Nanobody design against a PROP1-like PPR domain-containing protein

Target, a PROP1-like PPR domain-containing protein from fabids (possibly a single domain of it): MAMASSANKKKPKNNQTPESQFSCNLNFYSKSKDLHSAISLYDTALSQSTRLNQHHFNTLLYLCSISLNDPSTKDLSLRYGFRVFDHMVSNGIKTQ

Starting nanobody: DVQLQASGGGSVQAGGSLRLSCVASQNLEYIIALGWYRQVPGSQRERVALIFTGHTKYAGSVEGRFTISRDNAKNSIYLQMNNLKPEDSAVYYCRASSLDLYWGQGTQVTVSS

Computed backbone of the complex, before any changes:
């Protein structure tokens, strides 16, 4: 989902923090299997020093792994699969 | 708490071979990425070898000499190290994408000329 802001409704979206927005957007791109948008989101998060958690790393790695089957995303999937894994390891984040 | 235990280190003369093992306390079958890292005191950890969904990547200094592999039936990943050189001396650590990890003690490899 893309979260609507607006307290009009339901769950208070956490459209207030970069980490909450990252999680919401990442889940949406993962469900739609949109590797390019997820990678753009990831690169933006790095430039803003957004801290990622283990769920974020696992979601990115999974999306990269399923995107290997499409020749148009294979090279990108490999490059970011290795990059995200190295990032996760250098952060020392435990798996869940 | 899931743990990875690295073992198989030791002392060997240059040109020799060693096989490192890393055993997980839980099933590795669904693990997307696995890797070996090494560290010399005073330096940052260096990626040695990774498997990501069946694709491998190696540090340039070990390409052609080291082989990473996995055996899901034994919940293990391995690093076969051939033609060892003194600069390969380090503590070696393993990592997996879905397991809780701390770096632990690793396994020491010492290569003498």
């Amino acid at each position: 989902m893309a979260m609507a802001s607006s307290a009009n409704k339901k769950k208070p979206k956490n459209n207030q923090t970069p980490e909450s927005q990252f999680s919401c957007n990442l889940n949406f791109y993962s469900k739609s299997k949109d590797l390019h948008s997820a990678i753009s989101l990831y690169d933006t998060a790095l430039s803003q020093s957004t801290r990622l958690n283990q769920h974020h790393f696992n979601t990115l790695l999974y999306l990269c792994s399923i995107s290997l089957n499409d020749p148009s995303t294979k090279d990108l999937s490999l490059r970011y699969g290795f990059r995200v894994f190295d990032h996760m390891v250098s952060n020392g984040i435990k798996t869940q | 708490d899931v743990q990875l235990q690295a073992s198989g280190g030791g002392s060997v003369q240059a040109g020799g071979s060693l096989r490192l093992s890393c055993v997980a306390s839980q099933n590795l079958e669904y693990i997307i990425a696995l890797g070996w890292y090494r560290q010399v005191p005073g330096s940052q950890r260096e990626r040695v070898a990774l498997i990501f969904t069946g694709h491998t990547k190696y540090a340039g200094s070990v390409e052609g000499r080291f082989t990473i592999s996995r055996d899901n039936a034994k919940n293990s990943i391995y690093l076969q190290m051939n033609n060892l050189k003194p600069e390969d001396s380090a503590v070696y650590y393993c990592r997996a994408s879905s397991l809780d990890l701390y770096w632990g003690q690793g396994t020491q490899v010492t290569v003498s000329s």

The site was a largely helical face of the target. At the start, the binder's CDR1 lay against target Y62, S65 and F85, and CDR2 covered C64, S65, L68, L78, G81, F82 and F85. CDR3 and the framework met target F85 and V89, while framework Y37 and R47 made a hydrogen bond and a salt bridge, respectively, to target D86.

All structures and binding effects here were computed, not measured. Numbering is sequential along each chain rather than by an antibody scheme. Every mutation was in the binder, and each candidate was built from and compared with the working design, the best one so far.

Candidate 1. Per the model, I32H+F52T probably lowered affinity sharply. In CDR1, I32 had rested against target Y62 and S65, and in CDR2, F52 had covered target C64, S65, L68, G81 and F82. The candidate gave no reliable bound structure. Two hydrophobic side chains had become more polar, plausibly weakening the contact surface, but their effects could not be separated.

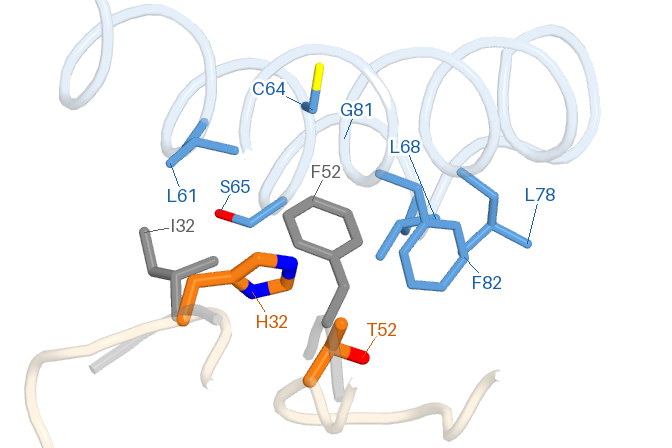
F52T+I32H laid onto the earlier design's pose near target L61, S65, G81 and F82, with old side chains gray, new ones orange and target residues blue. Dashes in these pictures mark polar contacts in a single prediction; the text counts only contacts that most of the models share.

Candidate 2. F52I+L101N was likely a poorer binder than the working design. I52 kept target G81 and F82 but no longer reached C64, S65 or L68. In CDR3, L101 had only grazed target G92, K94 and T95, and N101 made no lasting contact. Binder T53 also lost target S65, and binder S97 lost target F85. Isoleucine may have been too small to replace the ring, though L101N could have contributed.

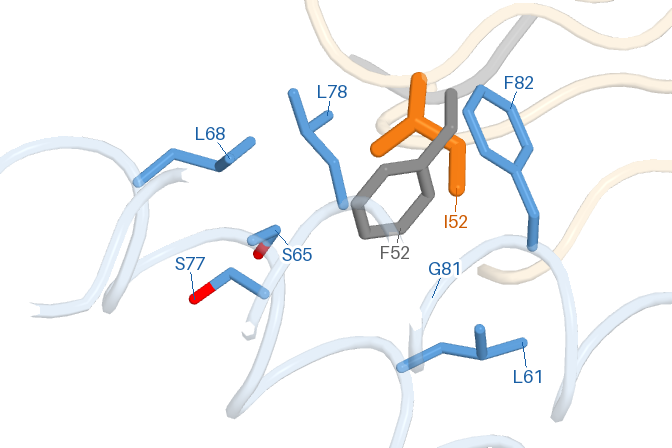
F52I with target S65, L68, G81 and F82.

Candidate 3. With I32L+H55Y, predicted binding improved. L32 retained target Y62 and S65 and added L61. In CDR2, H55 had met only target L78, whereas Y55 also lay against L68 and K74 and hydrogen-bonded to K74. Leucine's different branching and tyrosine's longer reach may both have helped, even though binder Y37 lost target F85 and binder F52 lost target L68. The pair was carried forward in the working design.

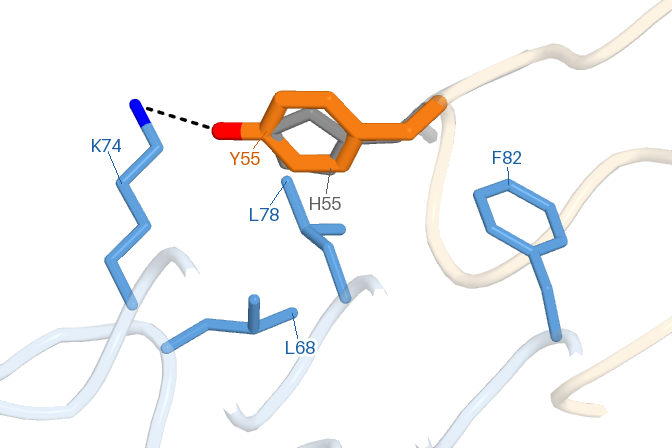
H55Y with target L68, K74, L78 and F82.

Candidate 4. The model suggested that S97T lowered affinity. In CDR3, S97 had sat against target F85 and M88. T97 kept both and added target L61 and a backbone hydrogen bond to target Q54, while binder Y37 regained target F85. These added contacts did not explain the decline.

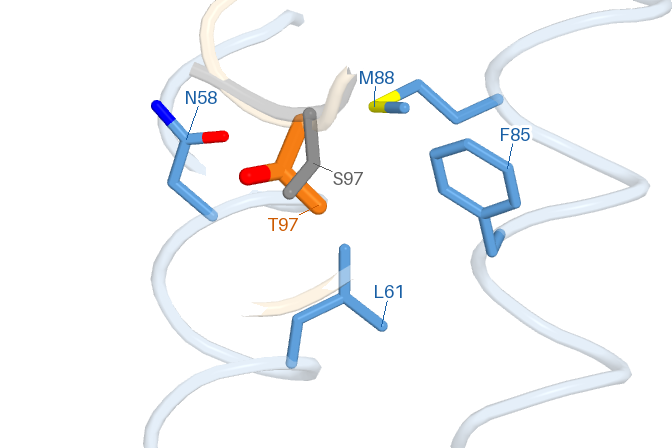
S97T with target N58, L61, F85 and M88.

Candidate 5. S97F was likely a much poorer binder than the working design. The ring reached target N58 and L61 as well as F85 and M88, and binder F52 gained target L78, but binder Y37 lost its hydrogen bond to target D86. Together with the threonine result, this suggested that extra bulk at 97 disturbed the fit, even as it touched more of the target.

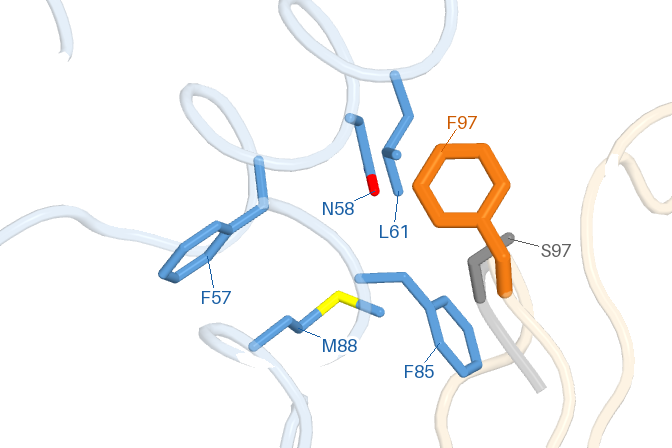
S97F with target F57, N58, L61, F85 and M88.

Candidate 6. As for I51V+Y55M, modelled binding suffered greatly. CDR2 position 51 only skimmed target F82 with either side chain. M55 met target L78 and F82 but gave up tyrosine's contacts with L68 and K74, including the hydrogen bond. Elsewhere, binder Y37 gained target F85, binder F52 gained target L78, and binder W103 lost target I93. A flexible methionine may have replaced the flat ring poorly, although an effect of I51V within the binder could not be excluded.

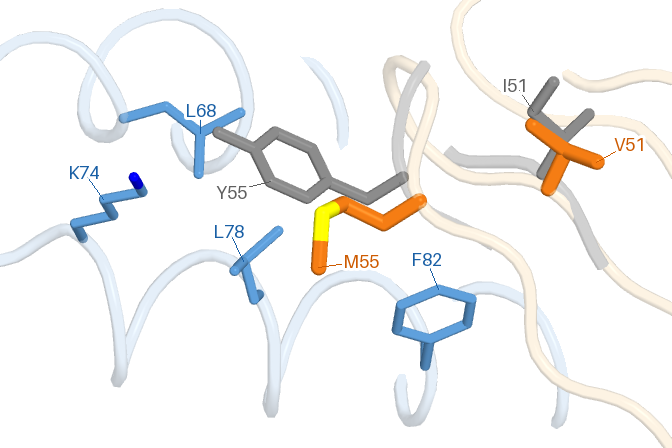
Y55M+I51V with target L68, K74, L78 and F82.

Candidate 7. According to the model, L32A+L101I probably weakened binding severely. L32 had lain against target L61, Y62 and S65, while L101 had only brushed target Q54. No dependable pose emerged. Alanine removed most of an interface side chain, making it the likelier cause, but neither mutation was tested alone.

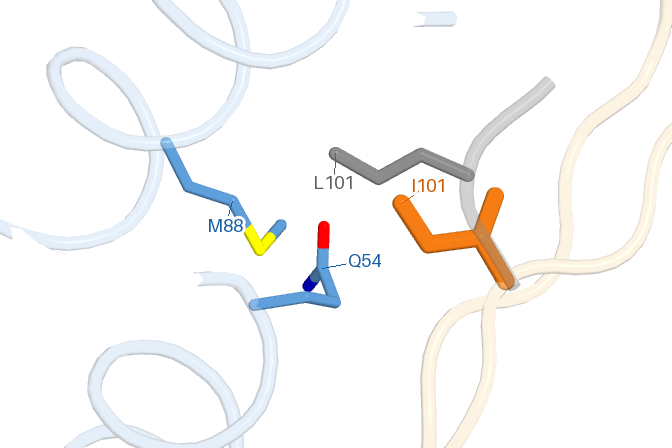
L101I with target Q54 and M88.

Candidate 8. L32F+A33Q was expected to bind far less well than the working design. These CDR1 neighbours had met target L61, Y62 and S65 through L32, and target F85 through A33. The candidate could not be placed on the target with confidence. Both side chains grew, and glutamine brought a polar amide beside an aromatic ring, so crowding or a chemical mismatch was plausible.

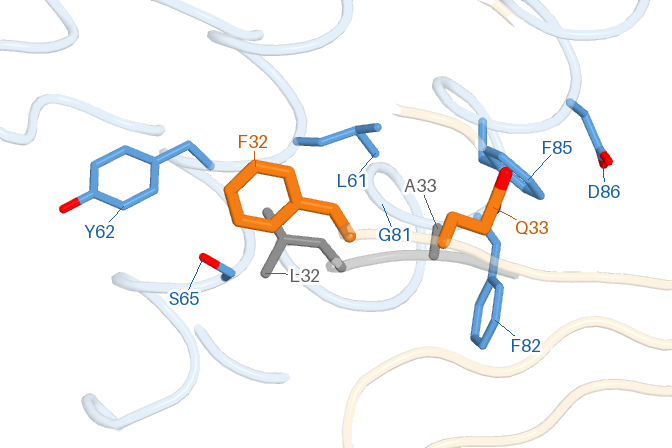
L32F+A33Q laid onto the earlier design's pose near target L61, Y62, S65 and F85.

Candidate 9. With F52T+L99T, computed binding fell steeply. F52 had covered target C64, S65, G81 and F82, whereas L99 in CDR3 had scarcely reached target Q54. The binding mode became uncertain, as with the earlier F52T candidate. The repeat pointed toward loss of the ring, although threonine had a partner mutation both times.

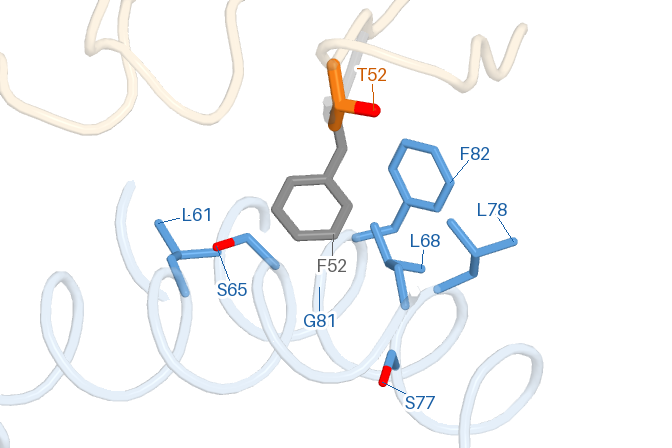
F52T laid onto the earlier design's pose near target S65, L68, G81 and F82.

Candidate 10. Per the model, L32F alone probably lowered affinity a great deal. F32 met the same target residues as leucine, L61, Y62 and S65, and binder F52 regained target L68. The contacts offered no explanation, though a rigid ring may have fitted less well than a branched aliphatic chain. This mutation could therefore have accounted for the result of candidate 8 without A33Q.

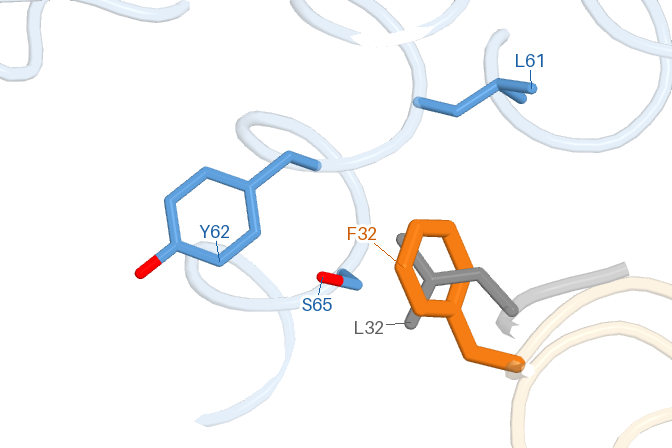
L32F with target L61, Y62 and S65.

Candidate 11. S97G was likely a weaker binder than the working design. Serine had been in contact with target F85 and M88, which glycine hardly touched. Removing the side chain presumably left a gap or loosened the loop. Since the larger replacements had also fared worse, serine appeared to be about the size this position needed.

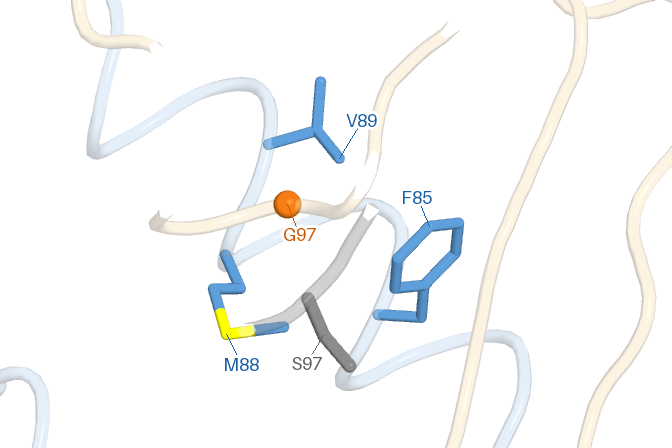
S97G with target F85, M88 and V89, the old binder laid onto the new pose.

Candidate 12. In the case of G35L, predicted binding suffered badly. G35, at the end of CDR1, had been in faint contact with target F85, and leucine pressed directly against it. However, binder Y37 lost its hydrogen bond to target D86, and binder R95 and W103 both lost target V89. The new side chain may have acted as a wedge, holding the neighbouring surface off the target.

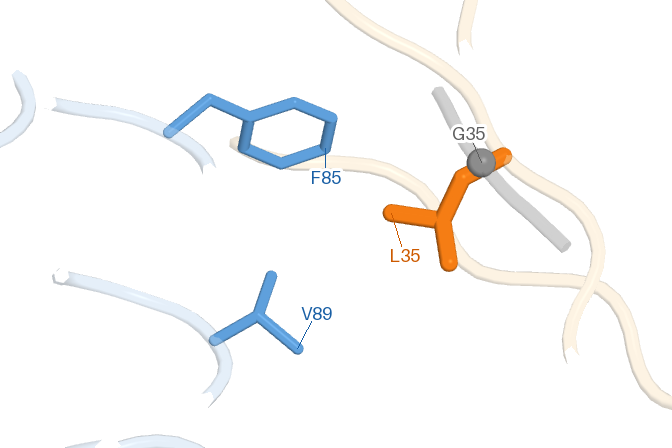
G35L with target F85 and V89.

Candidate 13. The model indicated that L101F probably did not alter affinity. Leucine had only grazed target Q54, while phenylalanine lay against target Q54 and G92. Contacts at this rim of the site apparently added little, and the working design kept L101.

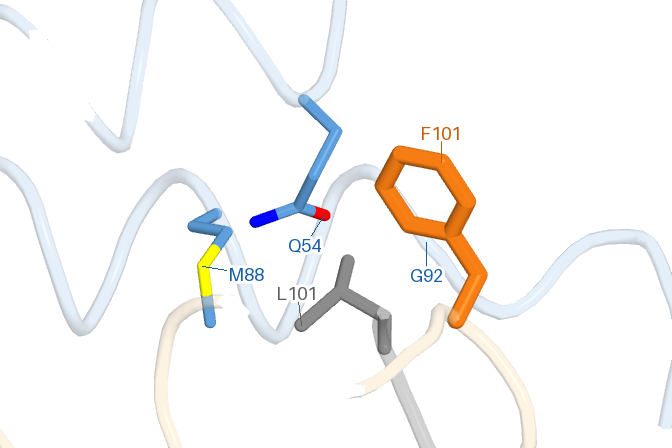
L101F with target Q54, M88 and G92.

Candidate 14. F52Y was likely a far poorer binder than the working design. Tyrosine kept target G81 and F82, exchanged the packing at C64 and S65 for L61, and hydrogen-bonded to the target backbone at L61 and S65. Meanwhile, binder Y37 lost its bond to target D86, and binder R95 lost target V89. Making room for the hydroxyl may have shifted the binder, and the new bonds may not have repaid the cost of burying a polar group.

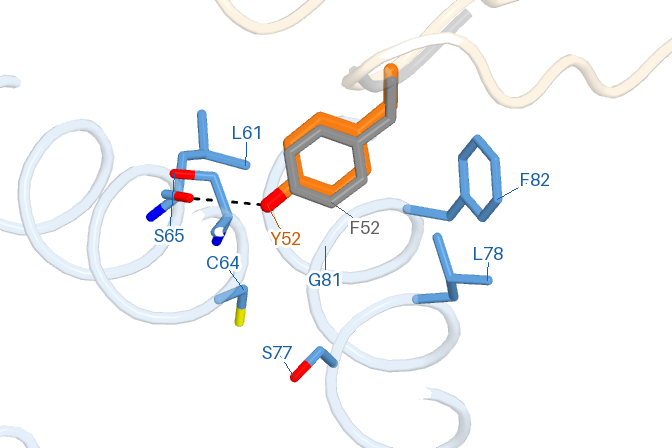
F52Y with target L61, C64, S65, G81 and F82.

Candidate 15. With T53Q+Y55F, modelled binding was essentially unaffected. In CDR2, Q53 met target S65 and L68 just as threonine had. F55 kept target K74 and L78 but lost L68 and the hydrogen bond to K74. Unless the two mutations offset each other, the ring at 55 mattered more than its hydroxyl. Neither was carried forward.

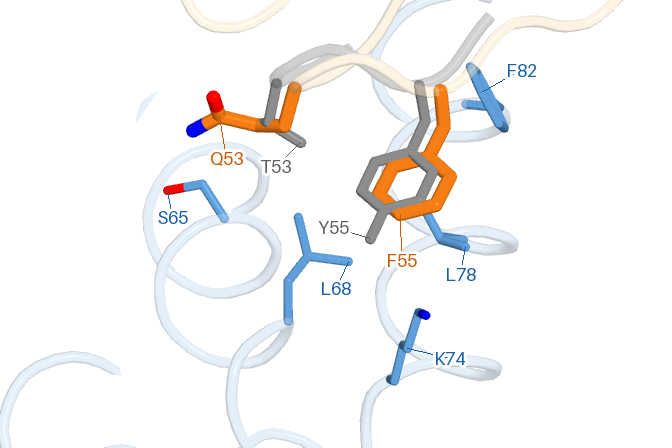
Y55F+T53Q with target S65, L68, K74, L78 and F82.

Candidate 16. By the model's account, L32T+Y55P probably reduced affinity drastically. L32 had engaged target L61, Y62 and S65, and Y55 had engaged target L68, K74 and L78. No convincing complex was obtained. Threonine was shorter and more polar than leucine, while proline removed the aromatic ring and restricted the CDR2 backbone, so either could have been responsible.

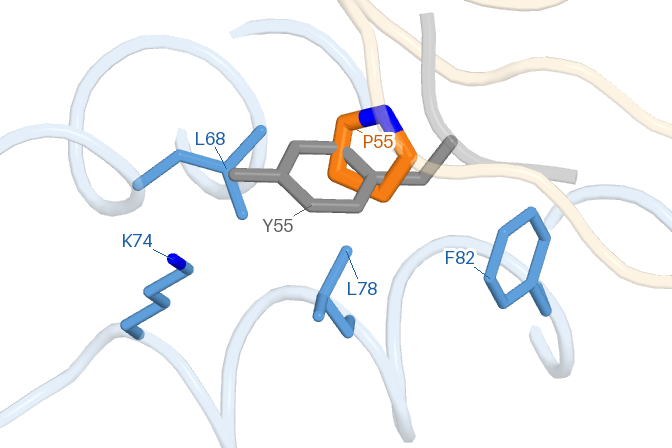
Y55P with target L68, K74, L78 and F82.

Candidate 17. L99G was likely a better binder than the working design. Position 99 made only glancing contact with target Q54 before and after, and binder Y37 actually lost its hydrogen bond to target D86, so the contacts did not explain the gain. Glycine may have let CDR3 adopt a more comfortable turn. L99G joined the working design.

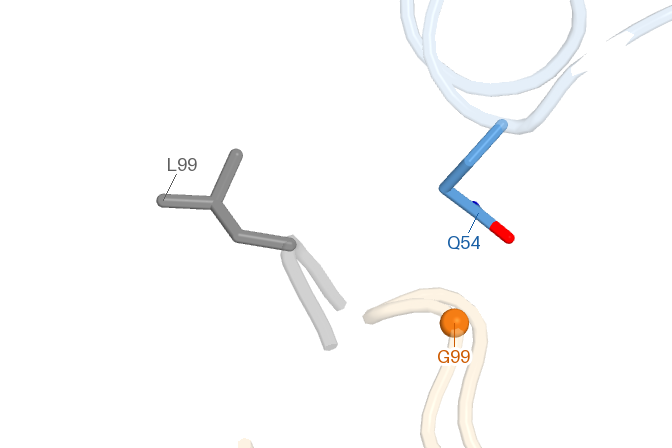
L99G with target Q54, the old binder laid onto the new pose.

Candidate 18. For L28I+T53V, predicted binding improved. CDR1 position 28 had no persistent target contact with either residue. V53 met target S65 and L68 as threonine had, and binder Y37 recovered its hydrogen bond to target D86. Replacing a hydroxyl with a methyl group may have suited target L68, although glutamine had seemed tolerable here and L28I could have acted indirectly. Both mutations were kept.

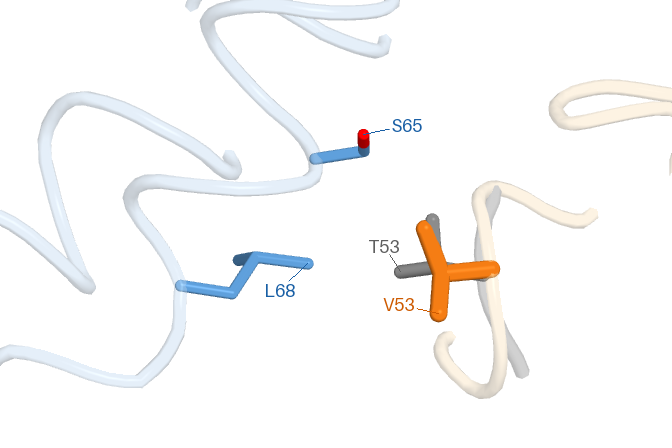
T53V with target S65 and L68.

The best design overall was candidate 18, which carried L28I+I32L+T53V+H55Y+L99G. It had a confidently modelled interface and was predicted to bind far better than the starting nanobody.

Final sequence: DVQLQASGGGSVQAGGSLRLSCVASQNIEYILALGWYRQVPGSQRERVALIFVGYTKYAGSVEGRFTISRDNAKNSIYLQMNNLKPEDSAVYYCRASSGDLYWGQGTQVTVSS

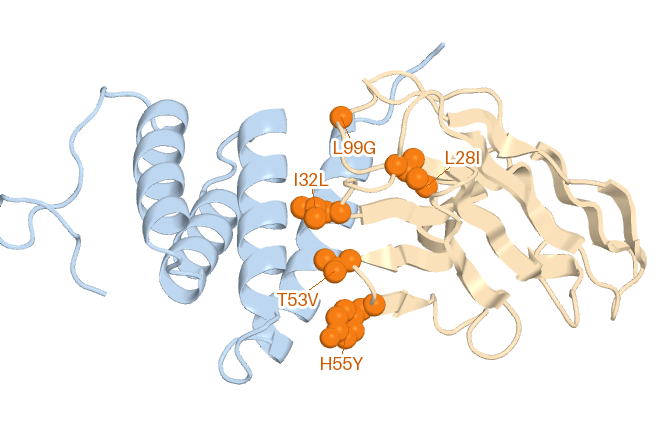
The whole final complex, with the target pale blue, the binder pale orange and the side chains that differ from the start as orange spheres.

The predictions favored a closely fitted, mostly hydrophobic surface. At binder position 52, they preferred phenylalanine over target C64, S65, G81 and F82. At 32, they favored a branched aliphatic residue, with leucine reaching target L61, Y62 and S65. At 55, they favored a six-membered aromatic ring along target K74 and L78, with the hydroxyl possibly optional. Valine suited 53 beside target L68, though its contribution was never isolated.

Around target F85, the predictions preferred small binder residues, G35 and S97, with A33 also retained, and they favored glycine at 99 in CDR3. The final interface also kept binder L50 and K57 on target F82, binder Y37 and R47 bonded to target D86, and binder R95 and W103 on target V89, though none of these was mutated.

The changes to avoid, by these predictions, were a ring at 32, a hydroxyl on the ring at 52, bulk at 35, and either enlarging or removing the side chain at 97. Smaller residues at 32 and 52, and non-aromatic ones at 55, also fared poorly, always in paired mutations. Added contacts alone did not make a design better, and fit appeared to count for more.